Fitting a nanobody to a response regulator receiver protein

How does a binder grip a surface that mixes opposite charges, greasy side chains and exposed backbone? Charges need partners, nonpolar groups need cover, and backbone hydrogen bonds demand close alignment, all at once. That is the problem posed by this site on a response regulator receiver protein from Paraburkholderia. The structures and binding effects here, however plausible, are computed and have not been measured.

The target: MFVILLVDDDTKFLLALRTVLEGEGYRVLSAPDGKIAVATAMQQRPDLIVTDWIMPRVDGVAFCRWLKSRPATDSIPVVMLSAALLPLPAEPPWNVFLRKPVSTERLLEVVASCLDERVRLFGPFTPARNESPVTAASVPQRTLPNEQRD

The starting nanobody: DVQLVESGGGLVQAGGSLRLSCAASGFTISDAITYWGRQAPGKGREWVSGIRSLSGRTAYASSVKGRFTISRDNAKNTLYLQMNNLKPEDTALYYCVKRGYERIGEGEYILNFFYWGQGTQVTVSS

In silico complex, binder last:
Amino acid sequence: MFVILLVDDDTKFLLALRTVLEGEGYRVLSAPDGKIAVATAMQQRPDLIVTDWIMPRVDGVAFCRWLKSRPATDSIPVVMLSAALLPLPAEPPWNVFLRKPVSTERLLEVVASCLDERVRLFGPFTPARNESPVTAASVPQRTLPNEQRD
Amino acid sequence: DVQLVESGGGLVQAGGSLRLSCAASGFTISDAITYWGRQAPGKGREWVSGIRSLSGRTAYASSVKGRFTISRDNAKNTLYLQMNNLKPEDTALYYCVKRGYERIGEGEYILNFFYWGQGTQVTVSS
Repeated sequence: MFVILLVDDDTKFLLALRTVLEGEGYRVLSAPDGKIAVATAMQQRPDLIVTDWIMPRVDGVAFCRWLKSRPATDSIPVVMLSAALLPLPAEPPWNVFLRKPVSTERLLEVVASCLDERVRLFGPFTPARNESPVTAASVPQRTLPNEQRD
Repeated sequence: DVQLVESGGGLVQAGGSLRLSCAASGFTISDAITYWGRQAPGKGREWVSGIRSLSGRTAYASSVKGRFTISRDNAKNTLYLQMNNLKPEDTALYYCVKRGYERIGEGEYILNFFYWGQGTQVTVSS
């Protein structure tokens, strides 16, 4: 059973999203801001985090940077889910950015994709072992240096 | 534009050492997830070693652990692979790789792209 941490200061949104994710068989943890999210992530070591950007005290960007700066949490995939129109960082500390509103179906698809070990496992992202030659061959070819579009 | 230029490959006898370099431009190497991959003749691409952006945590494929060391020099914006005790099975074209974002329509970005350079050839003779 995968554990998902939801981080958002909108209580009604958290309840709705928890209901959706629990209906898919996930265990769900909630935090109302980045400060509580830090404590929860350290203690509970979730398999995936869905976080809002704009939150009191510790915002979503600061929270993600904290996660990625520590060996214990640096491999946890992060979905940034935000209505904000702020410029994206040059090197975002999250795996996926989704602008609100997003359909339930699309969010579940993204969550499932991030939990897929092949998506997370290019290299030693599985806690139990380093992946060898097999996973390197599965890397998509779309990121060639000359493939930049728009 | 993201650009990765590998160098330092060559012909070496088994048991020897080489140090590969990857000069990065268009991004700050310490802010990105970067790694070394390789492709042996007639085989698919293989992940060799990586270093995480913020934590700096390193990892190695089991076939190279204890023999290879990944590092980076942030002032030179350069990723390195020190290869010791080389074996004929290490013969491959070595690539330096950066993770990147794919834009999926308006308002969706996924860390799904990989940028890599042209590679540098390492050939280990017995």

Residues are numbered sequentially along each chain, not by an antibody scheme. In the starting model, the binder's CDR2 loop meets a target helix and the loop after it, while CDR3 runs along a target strand. Each trial alters the best design so far, called the parent.

1. Do aspartate in place of Ser55 and asparagine in place of Arg57 leave affinity intact? In CDR2, Ser55 hydrogen-bonds to the target's Asp74 and Lys68 backbone, while Arg57 touches Pro71 and forms a salt bridge with Asp74. No, predicted affinity drops sharply, and no reliable pose emerges. Removing a positive charge and adding a negative one beside the target's Asp74 is a plausible cause, though the two changes cannot be separated.

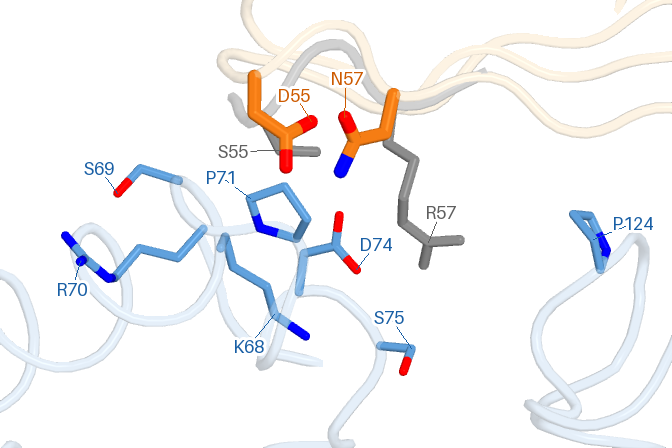
Aspartate at 55 and asparagine at 57, laid onto the parent's pose near the target's Lys68, Pro71 and Asp74, with old side chains gray, new ones orange and target residues blue. These views use one predicted model apiece and draw its polar contacts as dashes; the discussion ignores those that don't recur across predictions.

2. Any binding penalty from tyrosine in place of both Arg57 and Asn112? Arg57 pairs with the target's Asp74; Asn112, in CDR3, only grazes the target's Arg142. Yes, a large predicted penalty, with no dependable pose. Tyrosine cannot supply the salt bridge, though the extra bulk at 112 may also matter.

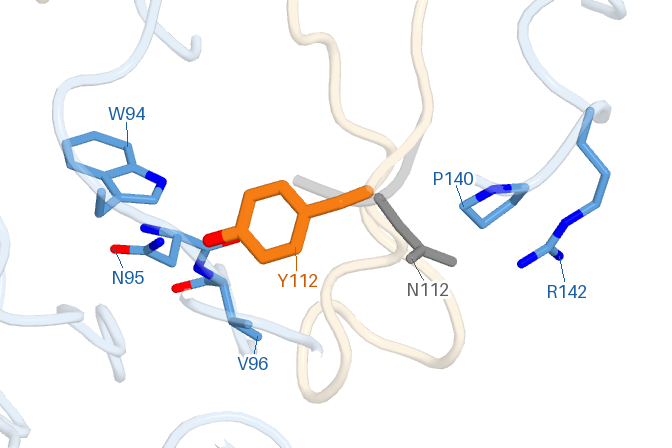
Tyrosine at 112, laid onto the parent's pose near the target's Asn95, Pro140 and Arg142.

3. Is asparagine in place of Leu54, with leucine in place of Phe113, harmful or helpful? Leu54, in CDR2, rests against the target's helical Arg65, Lys68 and Ser69; Phe113, in CDR3, has no lasting contact. Very harmful, apparently: the model cannot place the binder with confidence. Arginine and lysine have long hydrocarbon stems that leucine may cover better than asparagine, but this pair alone cannot assign blame.

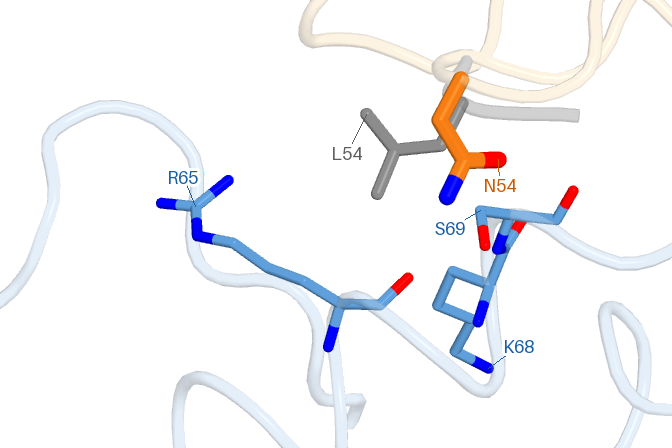
Asparagine at 54, laid onto the parent's pose beside the target's Arg65, Lys68 and Ser69.

4. Would tryptophan in place of Tyr101 make the binder better? This CDR3 tyrosine touches the target's Pro92 and hydrogen-bonds to the backbone of Pro92 and Trp94. Probably not; it looks worse, and its pose is uncertain. Tryptophan is larger and lacks the hydroxyl, which may matter in this parent.

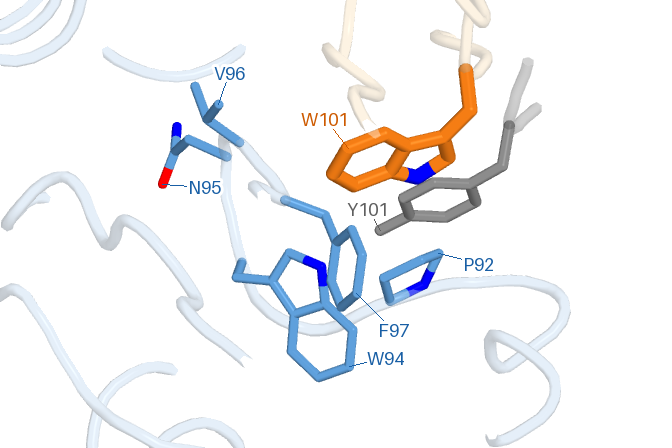
Tryptophan at 101 near the target's Pro92, Trp94 and Asn95.

5. Does leucine in place of Phe113, on its own, leave affinity intact? The phenylalanine has no steady partner on the target. Predicted affinity actually increases, and this becomes the parent. The binder shifts, and Leu113 reaches the target's Pro140 and Arg142, although the binder's Arg52 loses a hydrogen bond to the Asp74 backbone. The smaller side chain may settle more easily here. The result also points to the change at 54 as the trouble in trial 3.

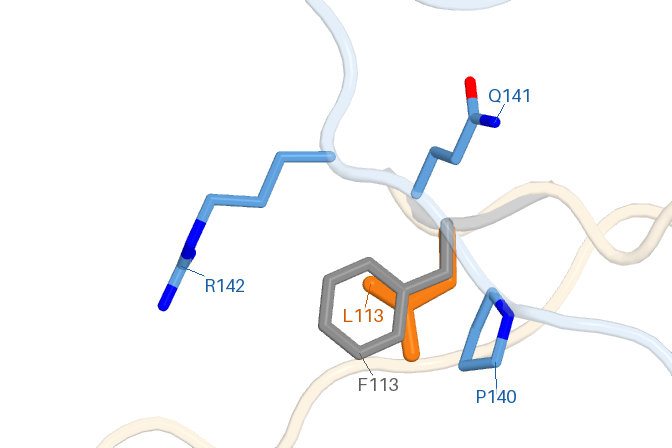
Leucine at 113 near the target's Pro140 and Arg142, with the old binder laid onto the new pose.

6. Any binding penalty from isoleucine in place of Arg57? The arginine touches the target's Pro71 and pairs with Asp74. Yes, the model predicts a penalty. In a shifted pose, isoleucine keeps the proline contact but loses the salt bridge, suggesting that nonpolar contact alone is not enough here.

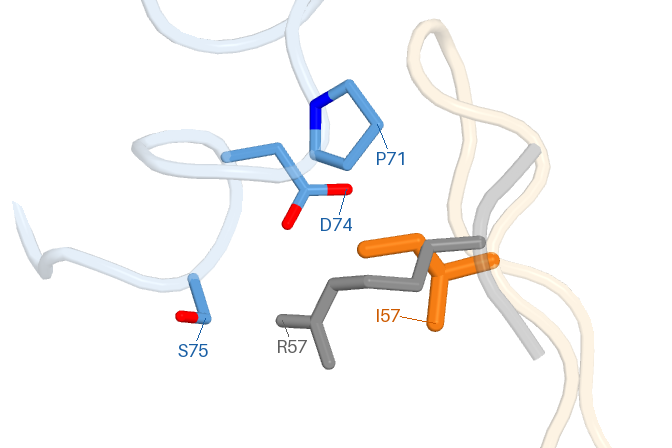
Isoleucine at 57 beside the target's Pro71 and Asp74.

7. Is asparagine in place of Ala32 harmful or helpful? This CDR1 alanine just brushes the target's Glu91. Harmful, the prediction says. Asparagine finds no steady partner, and the pose moves. The binder's Ile104 and Glu108 gain hydrogen bonds, but its Lys98 loses a salt bridge to the target's Glu91, and its Ser55 loses the backbone bond to Lys68. The cost seems to be paid away from the changed residue.

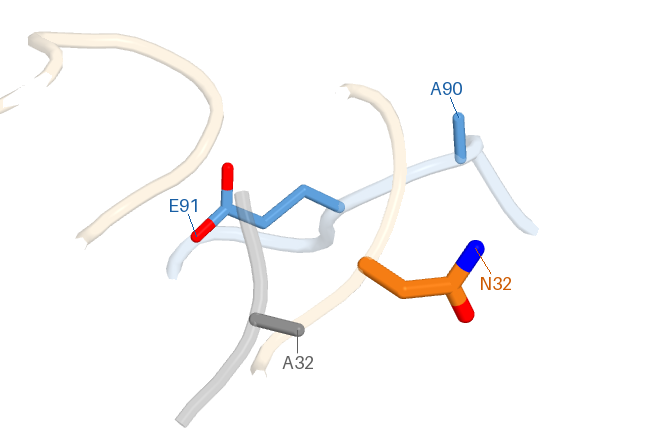
Asparagine at 32 near the target's Ala90 and Glu91.

8. Would glutamate in place of Asp31, with tryptophan in place of Tyr101, make the binder better? Asp31, in CDR1, touches the target's Glu91; Tyr101 bonds to the Pro92 and Trp94 backbone and touches Pro92 and Asn95. Probably, yes, and both changes carry forward. The pose shifts: Glu31 still meets Glu91, Trp101 lies on Pro92 without the hydrogen bonds, and the binder's Leu113 leaves Pro140. These contacts do not explain the predicted gain. Tryptophan fared worse in trial 4, so its effect may depend on context, or glutamate may outweigh it.

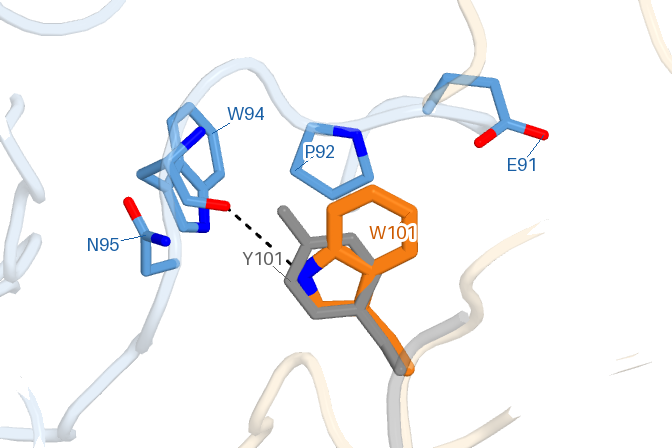
Tryptophan at 101 beside the target's Glu91, Pro92, Trp94 and Asn95.

9. Do aspartate in place of Glu31 and threonine in place of Ser55 leave affinity intact? Glu31 touches the target's Glu91, and Ser55 nestles among Lys68, Ser69, Arg70 and Asp74, bonding to the first and last. No, predicted affinity falls steeply, leaving no trustworthy pose. Threonine's extra methyl group could crowd this spot, but undoing the change at 31 could also be responsible.

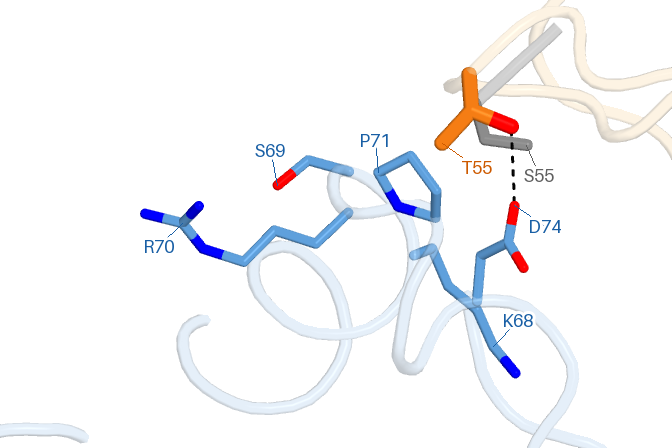
Threonine at 55, laid onto the parent's pose near the target's Lys68, Ser69 and Asp74.

10. Any binding penalty from phenylalanine in place of Tyr115? This CDR3 residue makes no persistent target contact. None is predicted, and no bonus either, so the parent stays. After a shift, Phe115 and Leu113 touch the target's Pro140, and the binder's Trp47 and Phe114 also gain contacts. The hydroxyl seems dispensable here, and more contacts need not mean a better design.

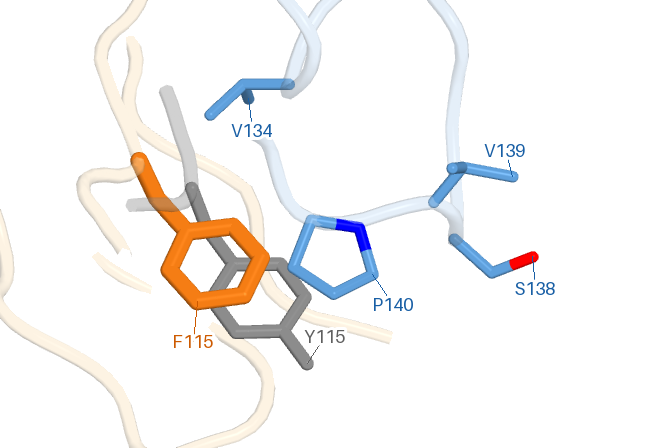
Phenylalanine at 115 near the target's Val139 and Pro140.

11. Is phenylalanine in place of Tyr109, with proline in place of Phe114, harmful or helpful? In CDR3, Tyr109 lies against the target's Leu88 and Phe97 and pairs backbones with Phe97; Phe114 touches Gly123. Very harmful, by the prediction. The pose moves, yet Phe109 keeps those contacts and adds the target's Gln141, while Pro114 holds none. Proline restricts the backbone and may distort the loop, though neither change is tested alone.

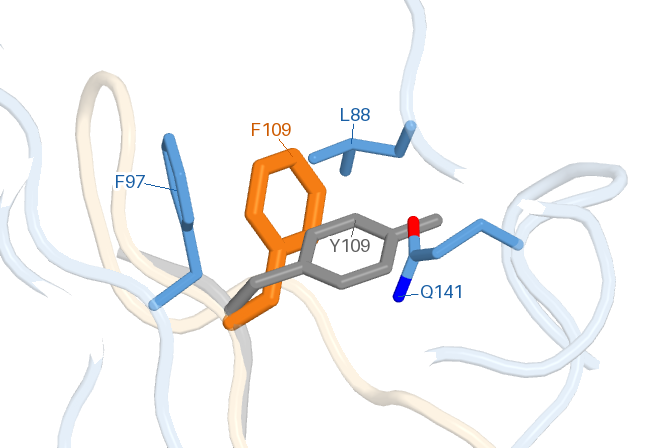
Phenylalanine at 109 near the target's Leu88, Phe97 and Gln141, with the old binder laid onto the new pose.

12. Would histidine in place of Leu54 make the binder better? The leucine covers the target's Arg65, Lys68 and Ser69. Probably not; it looks worse. Histidine only skims Lys68, and as the binder shifts, its Ser55 loses the backbone bond to Lys68 and its snug fit against Asp74. As with asparagine, a more polar side chain seems to seat poorly on this helix.

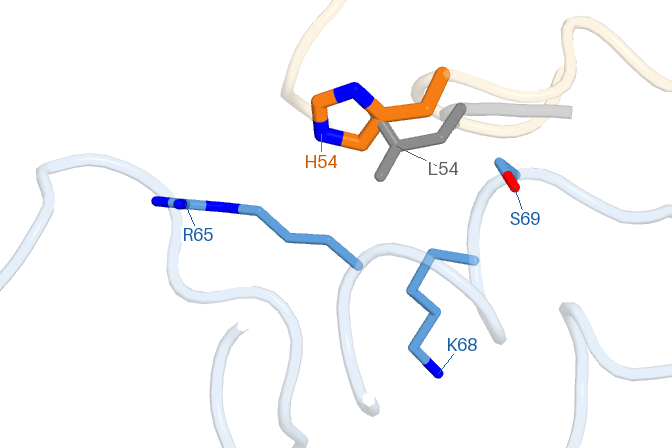
Histidine at 54 beside the target's Arg65, Lys68 and Ser69.

13. Does leucine in place of Ile33 leave affinity intact? This CDR1 isoleucine scarcely reaches the target's Phe122. Yes, predicted affinity is about the same, and the parent is kept. Leucine sits more fully against the ring, but exchanging these similar nonpolar side chains apparently matters little.

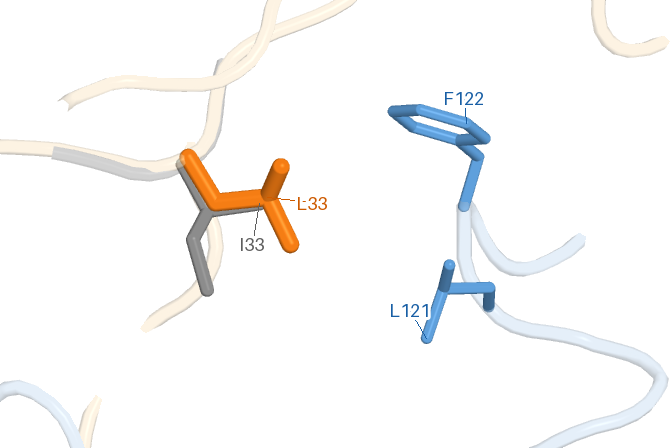
Leucine at 33 near the target's Leu121 and Phe122.

14. Any binding penalty from tyrosine in place of both Arg57 and the binder's Arg99? The first contacts the target's Pro71 and Asp74; the second, in CDR3, lightly brushes Gly123. Yes, a heavy predicted penalty, and no credible pose. Losing the salt bridge to Asp74 fits every earlier replacement at 57, although position 99 may contribute.

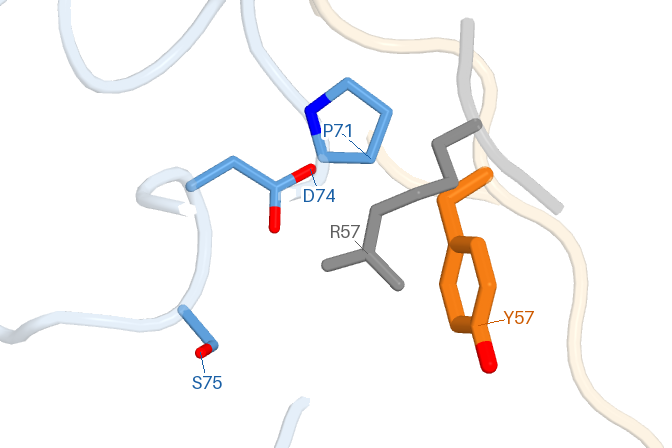
Tyrosine at 57, laid onto the parent's pose near the target's Pro71 and Asp74.

15. Is glutamate in place of Ser53 harmful or helpful? This CDR2 serine has no regular contact with the target. Helpful, apparently, and the predicted gain makes this the parent. Glu53 lies against the target's Lys68. With the shift, the binder's Arg57 presses closer to Asp74, while its Arg52 leaves Ser75 and nears Lys68. No salt bridge to the lysine is modelled, but an acid may ease the repulsion between those positive neighbours.

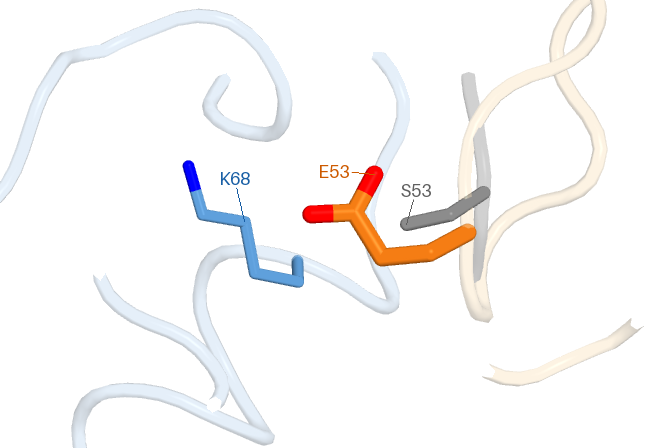
Glutamate at 53 beside the target's Lys68.

16. Would isoleucine in place of Arg52 make the binder better? This CDR2 arginine sits near the like charge of the target's Lys68, touches Asp74 and Phe122, and in this parent hydrogen-bonds to the Asp74 backbone. Probably not; it looks far worse, with no convincing pose. Any relief from repulsion seems outweighed by losing arginine's reach and hydrogen bonding.

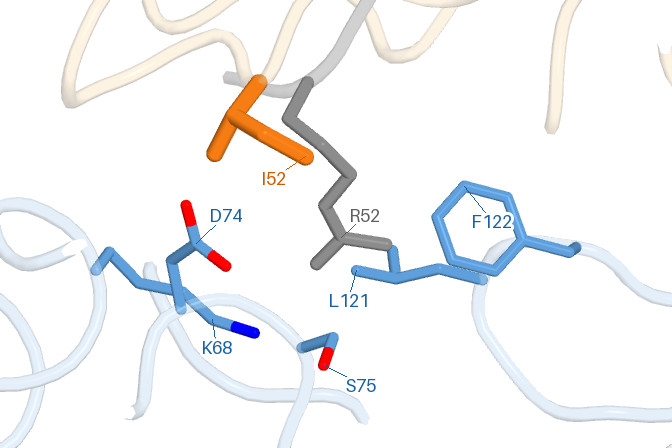
Isoleucine at 52, laid onto the parent's pose near the target's Lys68, Asp74 and Phe122.

17. Do aspartate in place of Tyr35 and glutamate in place of Arg103 leave affinity intact? Tyr35, in CDR1, leans on the target's Phe122; Arg103, in CDR3, has no stable contact. Predicted affinity actually rises, and both changes are kept. In the shifted pose, Asp35 meets the target's Phe125 and Glu103 remains unengaged. The binder's Trp47 gains contact with Gly123 and Pro124, and its Arg52 forms a salt bridge with Asp74. A smaller residue at 35 may make room for the target's loop, but neither change can claim the credit alone.

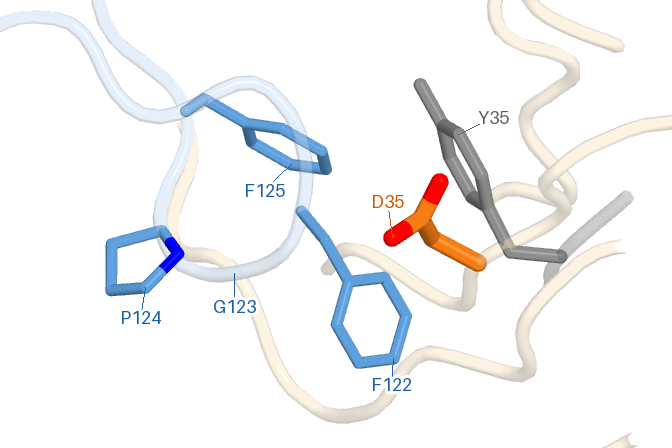
Aspartate at 35 near the target's Phe122, Pro124 and Phe125.

The design from trial 17 is the best overall, predicted to be far better than the start and with a confidently modelled interface. It differs from the start by Glu31, Asp35, Glu53, Trp101, Glu103 and Leu113.

Its sequence: DVQLVESGGGLVQAGGSLRLSCAASGFTISEAITDWGRQAPGKGREWVSGIRELSGRTAYASSVKGRFTISRDNAKNTLYLQMNNLKPEDTALYYCVKRGWEEIGEGEYILNLFYWGQGTQVTVSS

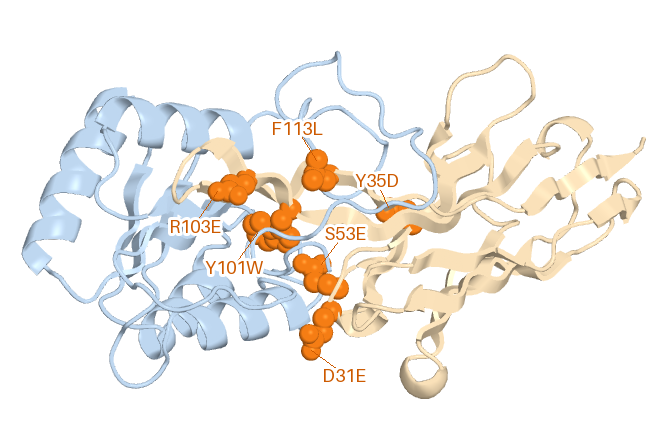
The whole final complex, with the target pale blue, the binder pale orange and the side chains that differ from the start as orange spheres.

So what does this target want? The predictions favor arginines at binder positions 52 and 57 to meet the target's Asp74, with a small serine at 55. Against the target's helix they favor nonpolar leucine at 54 and glutamate at 53, beside Lys68. Leucine is preferred to phenylalanine at 113, although its contacts do not persist. Glu31 with Trp101, and Asp35 with Glu103, are supported only as pairs.

The final model also suggests contacts to preserve, though they are not tested singly. The binder's Gly107, Tyr109 and Leu111 pair backbones with the target's Arg99, Phe97 and Asn95. Its Glu31, Lys98 and Glu108 form salt bridges with the target's Arg65, Glu91 and Arg106. Its Trp47, Val97, Phe114 and Trp116 give the target's Phe125 nonpolar cover.

The predictions argue against removing either CDR2 arginine, putting asparagine or histidine at 54, or putting asparagine at 32. Aspartate or threonine at 55 and proline at 114 are also suspect, though each fares badly only in company with another change.